# Nanobody edits against a DUF6843 domain-containing protein

Target, a DUF6843 domain-containing protein from Bacillales: MLIVNSGSPDFRAINYYLPKEFEGCAVILYNQKDASPLTISNDKEIDIIFDENGFFKTSSPKDFGWQSEDDSGYHKANYFSGGTPLAKKDIHSHNSGSYGGDNAEDIQHESISVKTKDACQADLVINIIENNLK

Starting nanobody, numbered sequentially along its chain: QVQLQESGGGLVQAGGSLRLSCAASGSLSSVNATGWYRQAPGKEREFVATISRGGRTLYADSVKGRFTISRDNAKNTVYLQMNSLKPEDTAVYYCAVYVRNPDNPNTSTIYWGQGTQVTVSS

Structure prediction before any mutation:
Amino acid sequence: MLIVNSGSPDFRAINYYLPKEFEGCAVILYNQKDASPLTISNDKEIDIIFDENGFFKTSSPKDFGWQSEDDSGYHKANYFSGGTPLAKKDIHSHNSGSYGGDNAEDIQHESISVKTKDACQADLVINIIENNLK
Amino acid sequence: QVQLQESGGGLVQAGGSLRLSCAASGSLSSVNATGWYRQAPGKEREFVATISRGGRTLYADSVKGRFTISRDNAKNTVYLQMNSLKPEDTAVYYCAVYVRNPDNPNTSTIYWGQGTQVTVSS
């Protein structure tokens, strides 16, 4: 997935570690107070490690490591499944957005369609987020 | 089968507002979610906003804070309030409904409206 940015981040790559043989919709939730923050390694990389269901949450904001408030930007994204690099063609989409409704605080998220085109239909993404906020 | 008709598009200056409506023939009570997509010339159709049966919303980053999706079940109508419009918002806007597939509940069939043109001049 191409992400275009006009600024310079404090990191050089984000590594997305999916479980072995994962297929479907992987989801990242940001700004979750009960979750661990992201960190930048000595190699200037950020690691995102999904659970067995393709879900990850963090207390960090979506623009963690960026010096601008631009919500889009280019950075190197590496995708893995069970520790093995995935081909770029296996990532059909990588989108970001905002979940809301009721009196709940808006939740920034990302969704990744892995191996299946359109795996992250919007109604499914809503359901995944809801089930992981309980 | 739900049929969808969009209205409310038009030409507007940057910074202006428009309200799109999507009228459904047939009941929306059985659909999982309703939403809006848009397609600019030469680009793929992209997600804009969705509201679920339970009232939860999903917005693309490019429109969050500027666009508001809402639904009136009594009128079988979905709305998209678009504020602070930018030239980049120029596109044909499509209403969409998601009907859960009974044989595969992890997927939905999407039914599309005909589209309404929105043009934002600088």
């Amino acid at each position: 997935m191409l992400i275009v940015n006009s600024g310079s981040p404090d990191f050089r790559a984000i590594n997305y570690y999916l479980p072995k043989e994962f297929e479907g919709c992987a989801v990242i939730l940001y700004n979750q107070k009960d979750a661990s923050p992201l960190t930048i390694s000595n190699d200037k990389e950020i690691d995102i490690i999904f659970d067995e269901n393709g879900f990850f949450k963090t207390s960090s904001p979506k623009d963690f490591g960026w010096q601008s408030e631009d919500d889009s930007g280019y950075h190197k994204a590496n995708y893995f499944s069970g520790g093995t690099p995935l081909a770029k063609k296996d990532i059909h989409s990588h989108n970001s957005g905002s979940y809301g409704g009721d009196n709940a605080e808006d939740i920034q998220h990302e969704s990744i369609s892995v191996k299946t085109k359109d795996a992250c239909q919007a109604d499914l993404v809503i359901n995944i987020i809801e089930n992981n906020l309980k | 089968q739900v049929q969808l008709q969009e209205s409310g598009g038009g030409l507007v200056q940057a910074g202006g507002s428009l309200r799109l409506s999507c009228a459904a023939s047939g009941s929306l009570s059985s659909v999982n979610a309703t939403g809006w997509y848009r397609q600019a010339p030469g680009k793929e159709r992209e997600f804009v906003a969705t509201i679920s049966r339970g009232g939860r919303t999903l917005y693309a980053d490019s429109v969050k804070g500027r666009f508001t999706i809402s639904r009136d079940n009594a009128k079988n109508t979905v709305y998209l309030q678009m504020n602070s419009l930018k030239p980049e918002d120029t596109a044909v806007y499509y209403c969409a409904v998601y009907v859960r597939n009974p044989d595969n509940p992890n997927t939905s069939t999407i039914y599309w409206g005909q589209g309404t043109q929105v043009t934002v001049s600088s």

All structures and binding effects here come from computation, not measurement.

## CDR2 and the target's Gly100 and Glu130

The first variant, R56N, is predicted to bind less strongly than the starting design, our initial reference. The binder's Arg56 forms salt bridges with the target's Asp102 and Glu130 and lies against Tyr99 and Ile126. Asn56 hydrogen-bonds to Tyr99 and Glu130, but gives up the charge pairing and the Ile126 contact, which probably explains the drop.

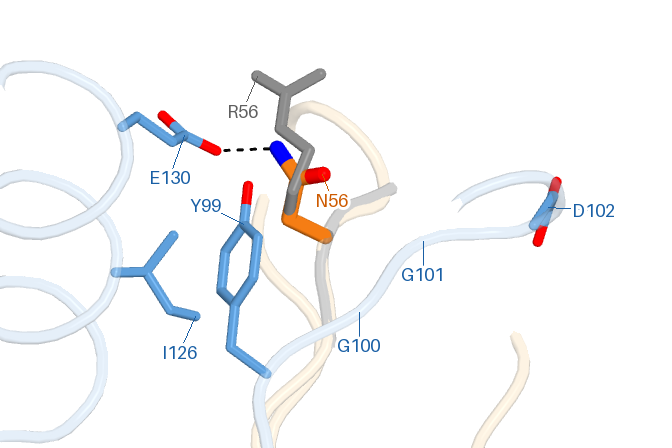
R56N near the target's Tyr99, Asp102 and Glu130, with the old side chain in gray, the new one in orange and target residues in blue. Here and below, any dashes link polar atoms that lie close in one sampled model; only those that persist from model to model count as bonds in the text.

Computationally, the binder carrying R56F/T57F/Y98F/S108G compares very unfavorably with the reference. It has no reliable docked structure, so the new contacts are unknown. The edits remove Arg56's salt bridges and the hydrogen bond from the binder's Ser108 to the target's Asp123, but the blame cannot be divided.

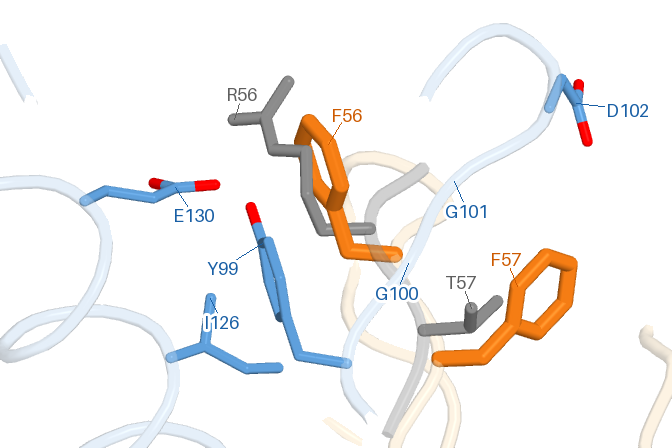
R56F and T57F beside the target's Tyr99, Gly100, Asp102 and Glu130.

Following G54R/R56N/T57H/V99I, predicted affinity increases, and this variant becomes the reference. Where the binder's Gly54 only grazed the target's Asp102, Arg54 forms a salt bridge with Glu130, while Asn56 again hydrogen-bonds to Tyr99 and Glu130. His57 keeps threonine's main-chain pairing with the target's Gly100, adds hydrogen bonds to that backbone and Asp106, and rests on Gly100 and Gly101. Binder position 99 makes no lasting contact either way.

Since R56N hurts on its own, Arg54 may be replacing the lost positive charge near Glu130, though no edit can take individual credit.

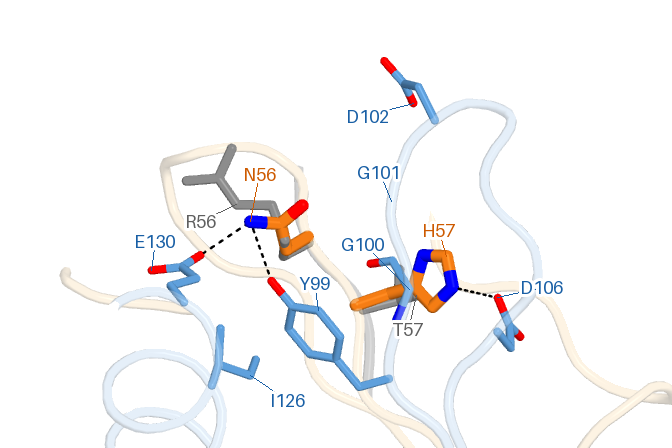
R56N and T57H with the target's Tyr99, Gly100, Asp106 and Glu130.

With S52N, the modelled association seems to improve, so the edit joins the reference. Both serine and asparagine touch the target's Ile126 and hydrogen-bond to Glu130. The visible changes are elsewhere: the binder's Arg54 gains a hydrogen bond to Asn127, and its Asn32 and Tyr98 regain contact with Asp123 and Ala122, respectively. The slightly longer side chain may seat the binder better against this helix.

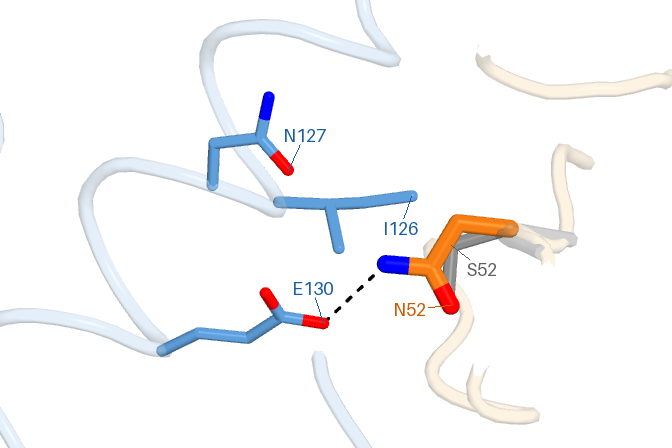
S52N next to the target's Ile126, Asn127 and Glu130.

## Where the binder meets the target helix

Predicted binding after N52Y is sharply reduced. No dependable pose emerges to compare with Asn52's contacts at the target's Ile126 and Glu130. A plausible reading is that an aromatic ring is too bulky this close to the helix.

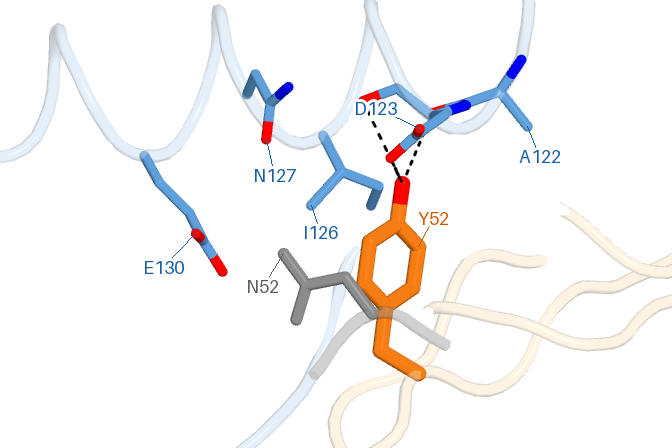
N52Y alongside the target's Asp123, Ile126 and Glu130.

For L58F, the computed call is much worse than the reference. The binder's Leu58 nestles among the target's Tyr99, His109, Ala122, Val125 and Ile126, between the strands and the helix. Phenylalanine keeps most of these neighbors but trades Tyr99 for Gly97. The binder's Asn52 also loses Ile126, while its Ile110 picks up Gln121. Both residues at 58 are hydrophobic, so shape is the likely problem: a rigid ring may fit poorly where a branched chain sits well.

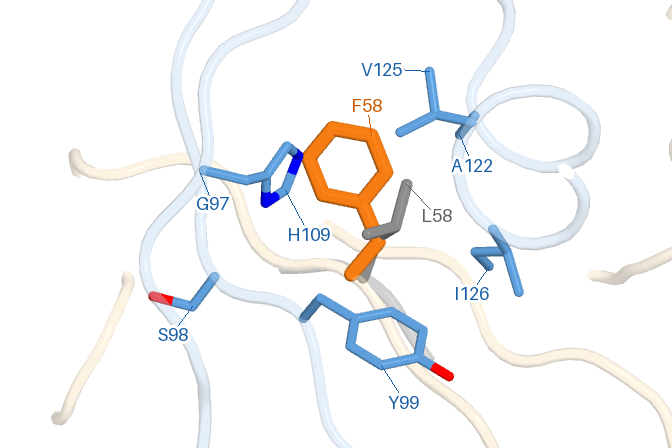
L58F among the target's Gly97, Tyr99, His109, Val125 and Ile126.

The V31R/N52S/N56I/H57T variant is expected to bind far less strongly than the reference. The binder's Ser52 and Ile56 both touch the target's Ile126, but neither hydrogen-bonds to Glu130, and Ile56 cannot hydrogen-bond to Tyr99 through its side chain. Thr57 retains only the main-chain pairing with Gly100, and position 31 still has no stable partner. The binder's Arg54 loses Asn127, and its Asn32 lets go of Asp123, which gains a salt bridge from the binder's Arg100. The thinner polar network around Glu130 may be responsible, though the edits are not separated.

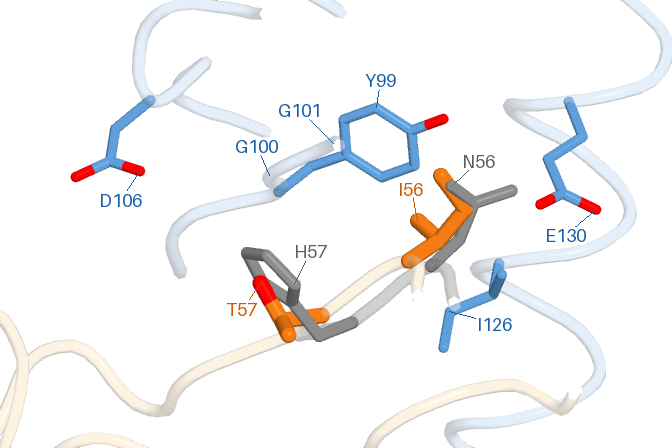
N56I and H57T near the target's Tyr99, Gly100, Ile126 and Glu130.

## CDR3 and CDR2 along the helix

In the model, the binder carrying T107L binds comparably to the reference, which stays as it is. Threonine and leucine both just brush the target's Gln121, so extra hydrophobic surface apparently has little to work with here.

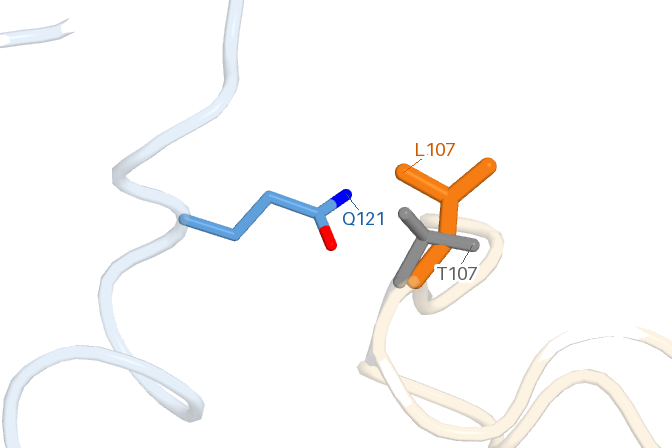
T107L beside the target's Gln121.

Predicted affinity decreases steeply following N52T/N56V/Y98F/D103S. The binder's Thr52 and Val56 touch the target's Ile126 but lack the asparagines' hydrogen bonds to Glu130, and the one to Tyr99 goes too. Phe98 keeps tyrosine's packing on Ala122 and Asp123, and position 103 stays without a steady contact. Elsewhere, the binder's Ala33, Thr50 and Arg54 lose Asp123, Ile126 and Asn127, respectively, while its Asp61 gains a backbone bond to Ser96. As in the variant containing N56I, lost polar partners for Glu130 are a reasonable suspect.

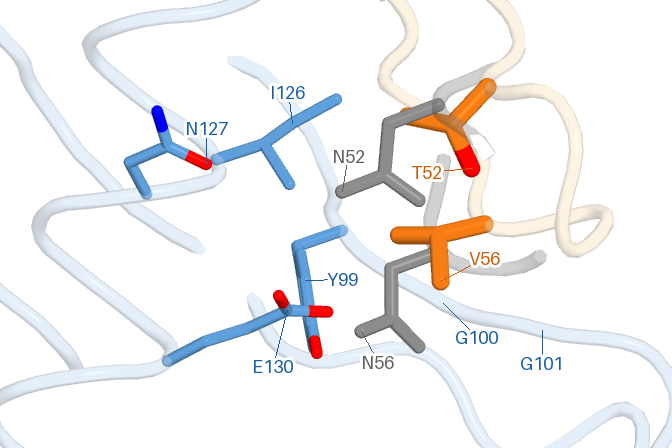
N56V and N52T with the target's Tyr99, Ile126 and Glu130.

With H57V/L58Y/Y98F/N106Y, the computed association seems to deteriorate badly, and no convincing pose remains. Valine cannot supply His57's side-chain hydrogen bond to the target's Gly100, and the binder's Asn106 only skimmed Leu124 to begin with. Given L58F, another ring at 58 is suspicious, but this combination cannot confirm it.

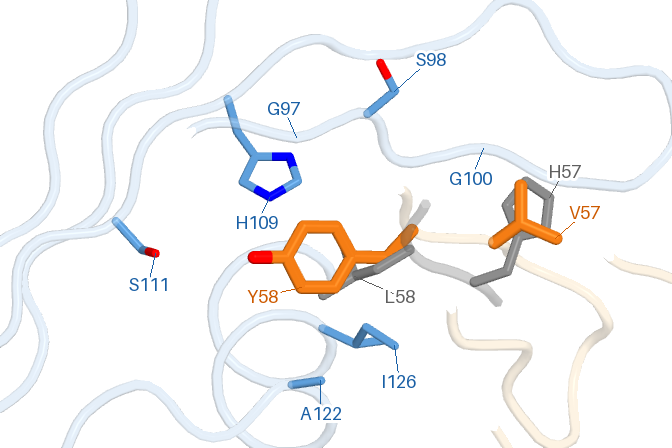
L58Y and H57V near the target's Gly100, His109, Ala122 and Ile126.

Modelled binding after S108A is reduced. The binder's Ala108 keeps the backbone hydrogen bond to the target's Gln121, but lacks the hydroxyl that bonded to Asp123. The binder's Asn32 also loses Asp123, and a new salt bridge from its Arg100 to that residue does not make up the difference. The hydroxyl may help organize the contacts around this carboxylate.

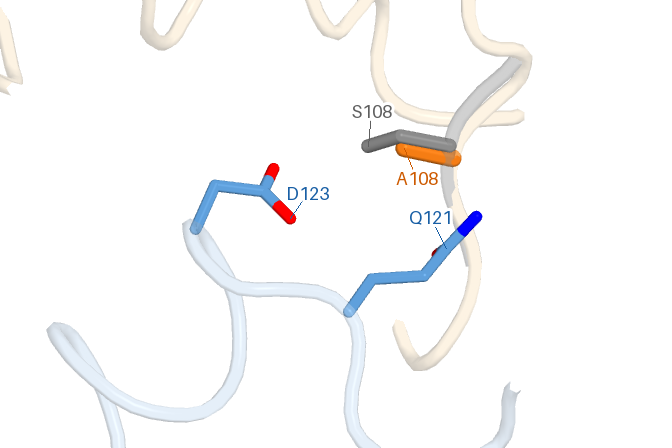
S108A beside the target's Gln121 and Asp123.

## The strand edge and neighboring helix contacts

For H57Y, the computed call is better, and this variant becomes the reference. The binder's Tyr57 preserves the main-chain pairing with the target's Gly100, drops histidine's additional hydrogen bond, and lies across both Gly100 and Gly101. Glycines leave the backbone exposed, offering a flat surface that probably suits the broader ring.

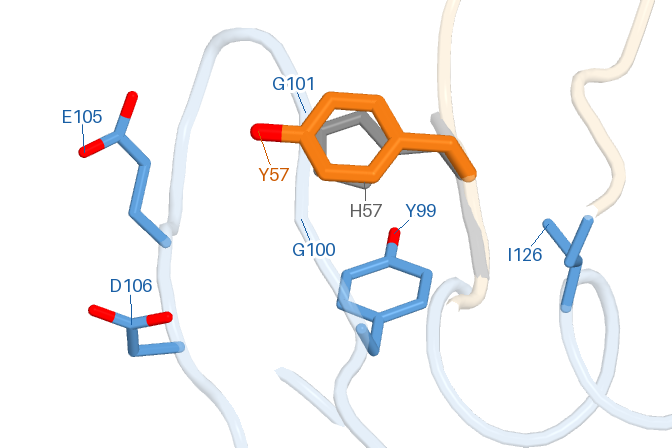
H57Y with the target's Gly100, Gly101 and Asp106.

The T50L/L58Y/Y98N/S108A variant is predicted to bind far less strongly than the reference, with no trustworthy pose. It enlarges the binder's Thr50 and Leu58, both against the target's Ala122 and Ile126, removes the Tyr98 ring from Gln121, Ala122 and Asp123, and repeats the unfavorable S108A. Crowding and lost contacts could both contribute.

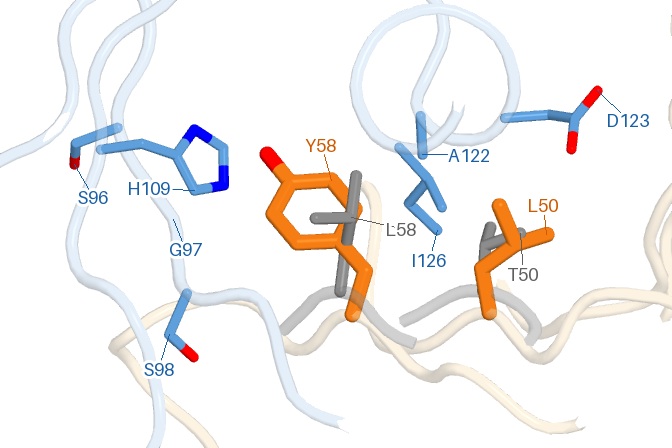
L58Y and T50L near the target's His109, Ala122 and Ile126.

Computationally, the binder carrying T50S/R54K/N56T/Y57F compares very poorly with the reference. These edits look conservative, yet Ser50 has less surface for the target's Ala122 and Ile126, Lys54 lacks the guanidinium group that engaged Asn127 and Glu130, and Thr56 has less reach toward Tyr99 and Glu130. Phe57 keeps the ring without its hydroxyl. With the placement unresolved, contacts cannot tell us which change matters.

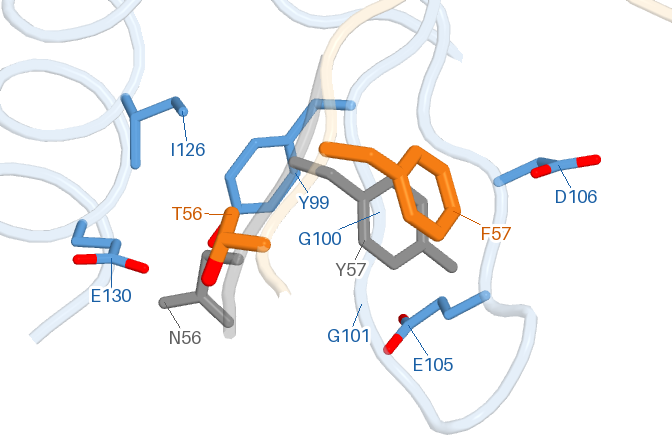
Y57F and N56T beside the target's Tyr99, Gly100, Gly101 and Glu130.

Following A33G/N52Q/Y57F/Y98F, predicted affinity falls a long way, again without a credible pose. The binder loses Ala33's methyl group against the target's Asp123, lengthens the amide at 52 that bonded to Glu130, and drops both tyrosine hydroxyls. Neither Y57F nor Y98F is tested alone, so this does not establish that either hydroxyl is needed.

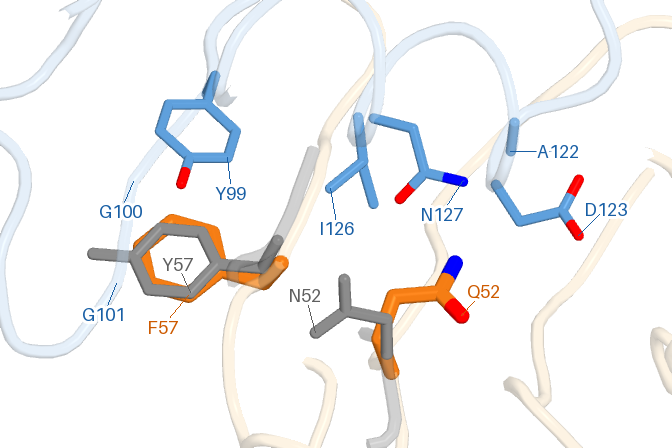
Y57F and N52Q with the target's Gly100, Gly101, Ile126 and Asn127.

## What the predictions favor

The best design overall carries S52N/G54R/R56N/T57Y/V99I. It is predicted to bind far better than the start, and its interface is modelled with confidence.

Final sequence: QVQLQESGGGLVQAGGSLRLSCAASGSLSSVNATGWYRQAPGKEREFVATINRRGNYLYADSVKGRFTISRDNAKNTVYLQMNSLKPEDTAVYYCAVYIRNPDNPNTSTIYWGQGTQVTVSS

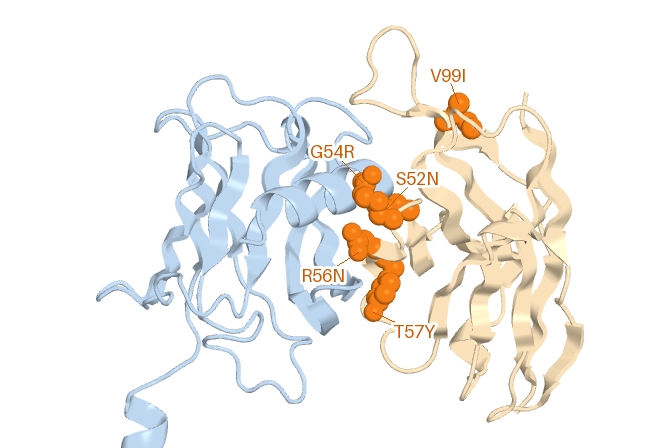
The final complex, with the target in pale blue, the binder in pale orange and side chains that differ from the start as orange spheres.

Along the target's strands, the predictions favor main-chain pairing from binder positions 57 and 59 to Gly100 and Ser98, with tyrosine at 57 covering the glycines. The framework's Asp61 and Lys64 form salt bridges with the target's Lys62 and Asp106, though neither was varied.

On the helix, the target's Glu130 appears to want a positive charge and polar partners, supplied by the binder's Arg54, Asn52 and Asn56. The hydrophobic patch around Ala122, Val125 and Ile126 suits Leu58, supported by the binder's Phe47, Thr50 and Tyr98. At the target's Asp123, the models favor the hydroxyl of the binder's Ser108, with its Asn32 alongside.

The predictions argue against aromatic rings at binder positions 52 and 58, alanine at 108, and removing Arg56 without another positive charge near Glu130. Hydrophobic residues at 56 also look unpromising, although they appear only in combinations, and leucine at 107 offers no predicted gain.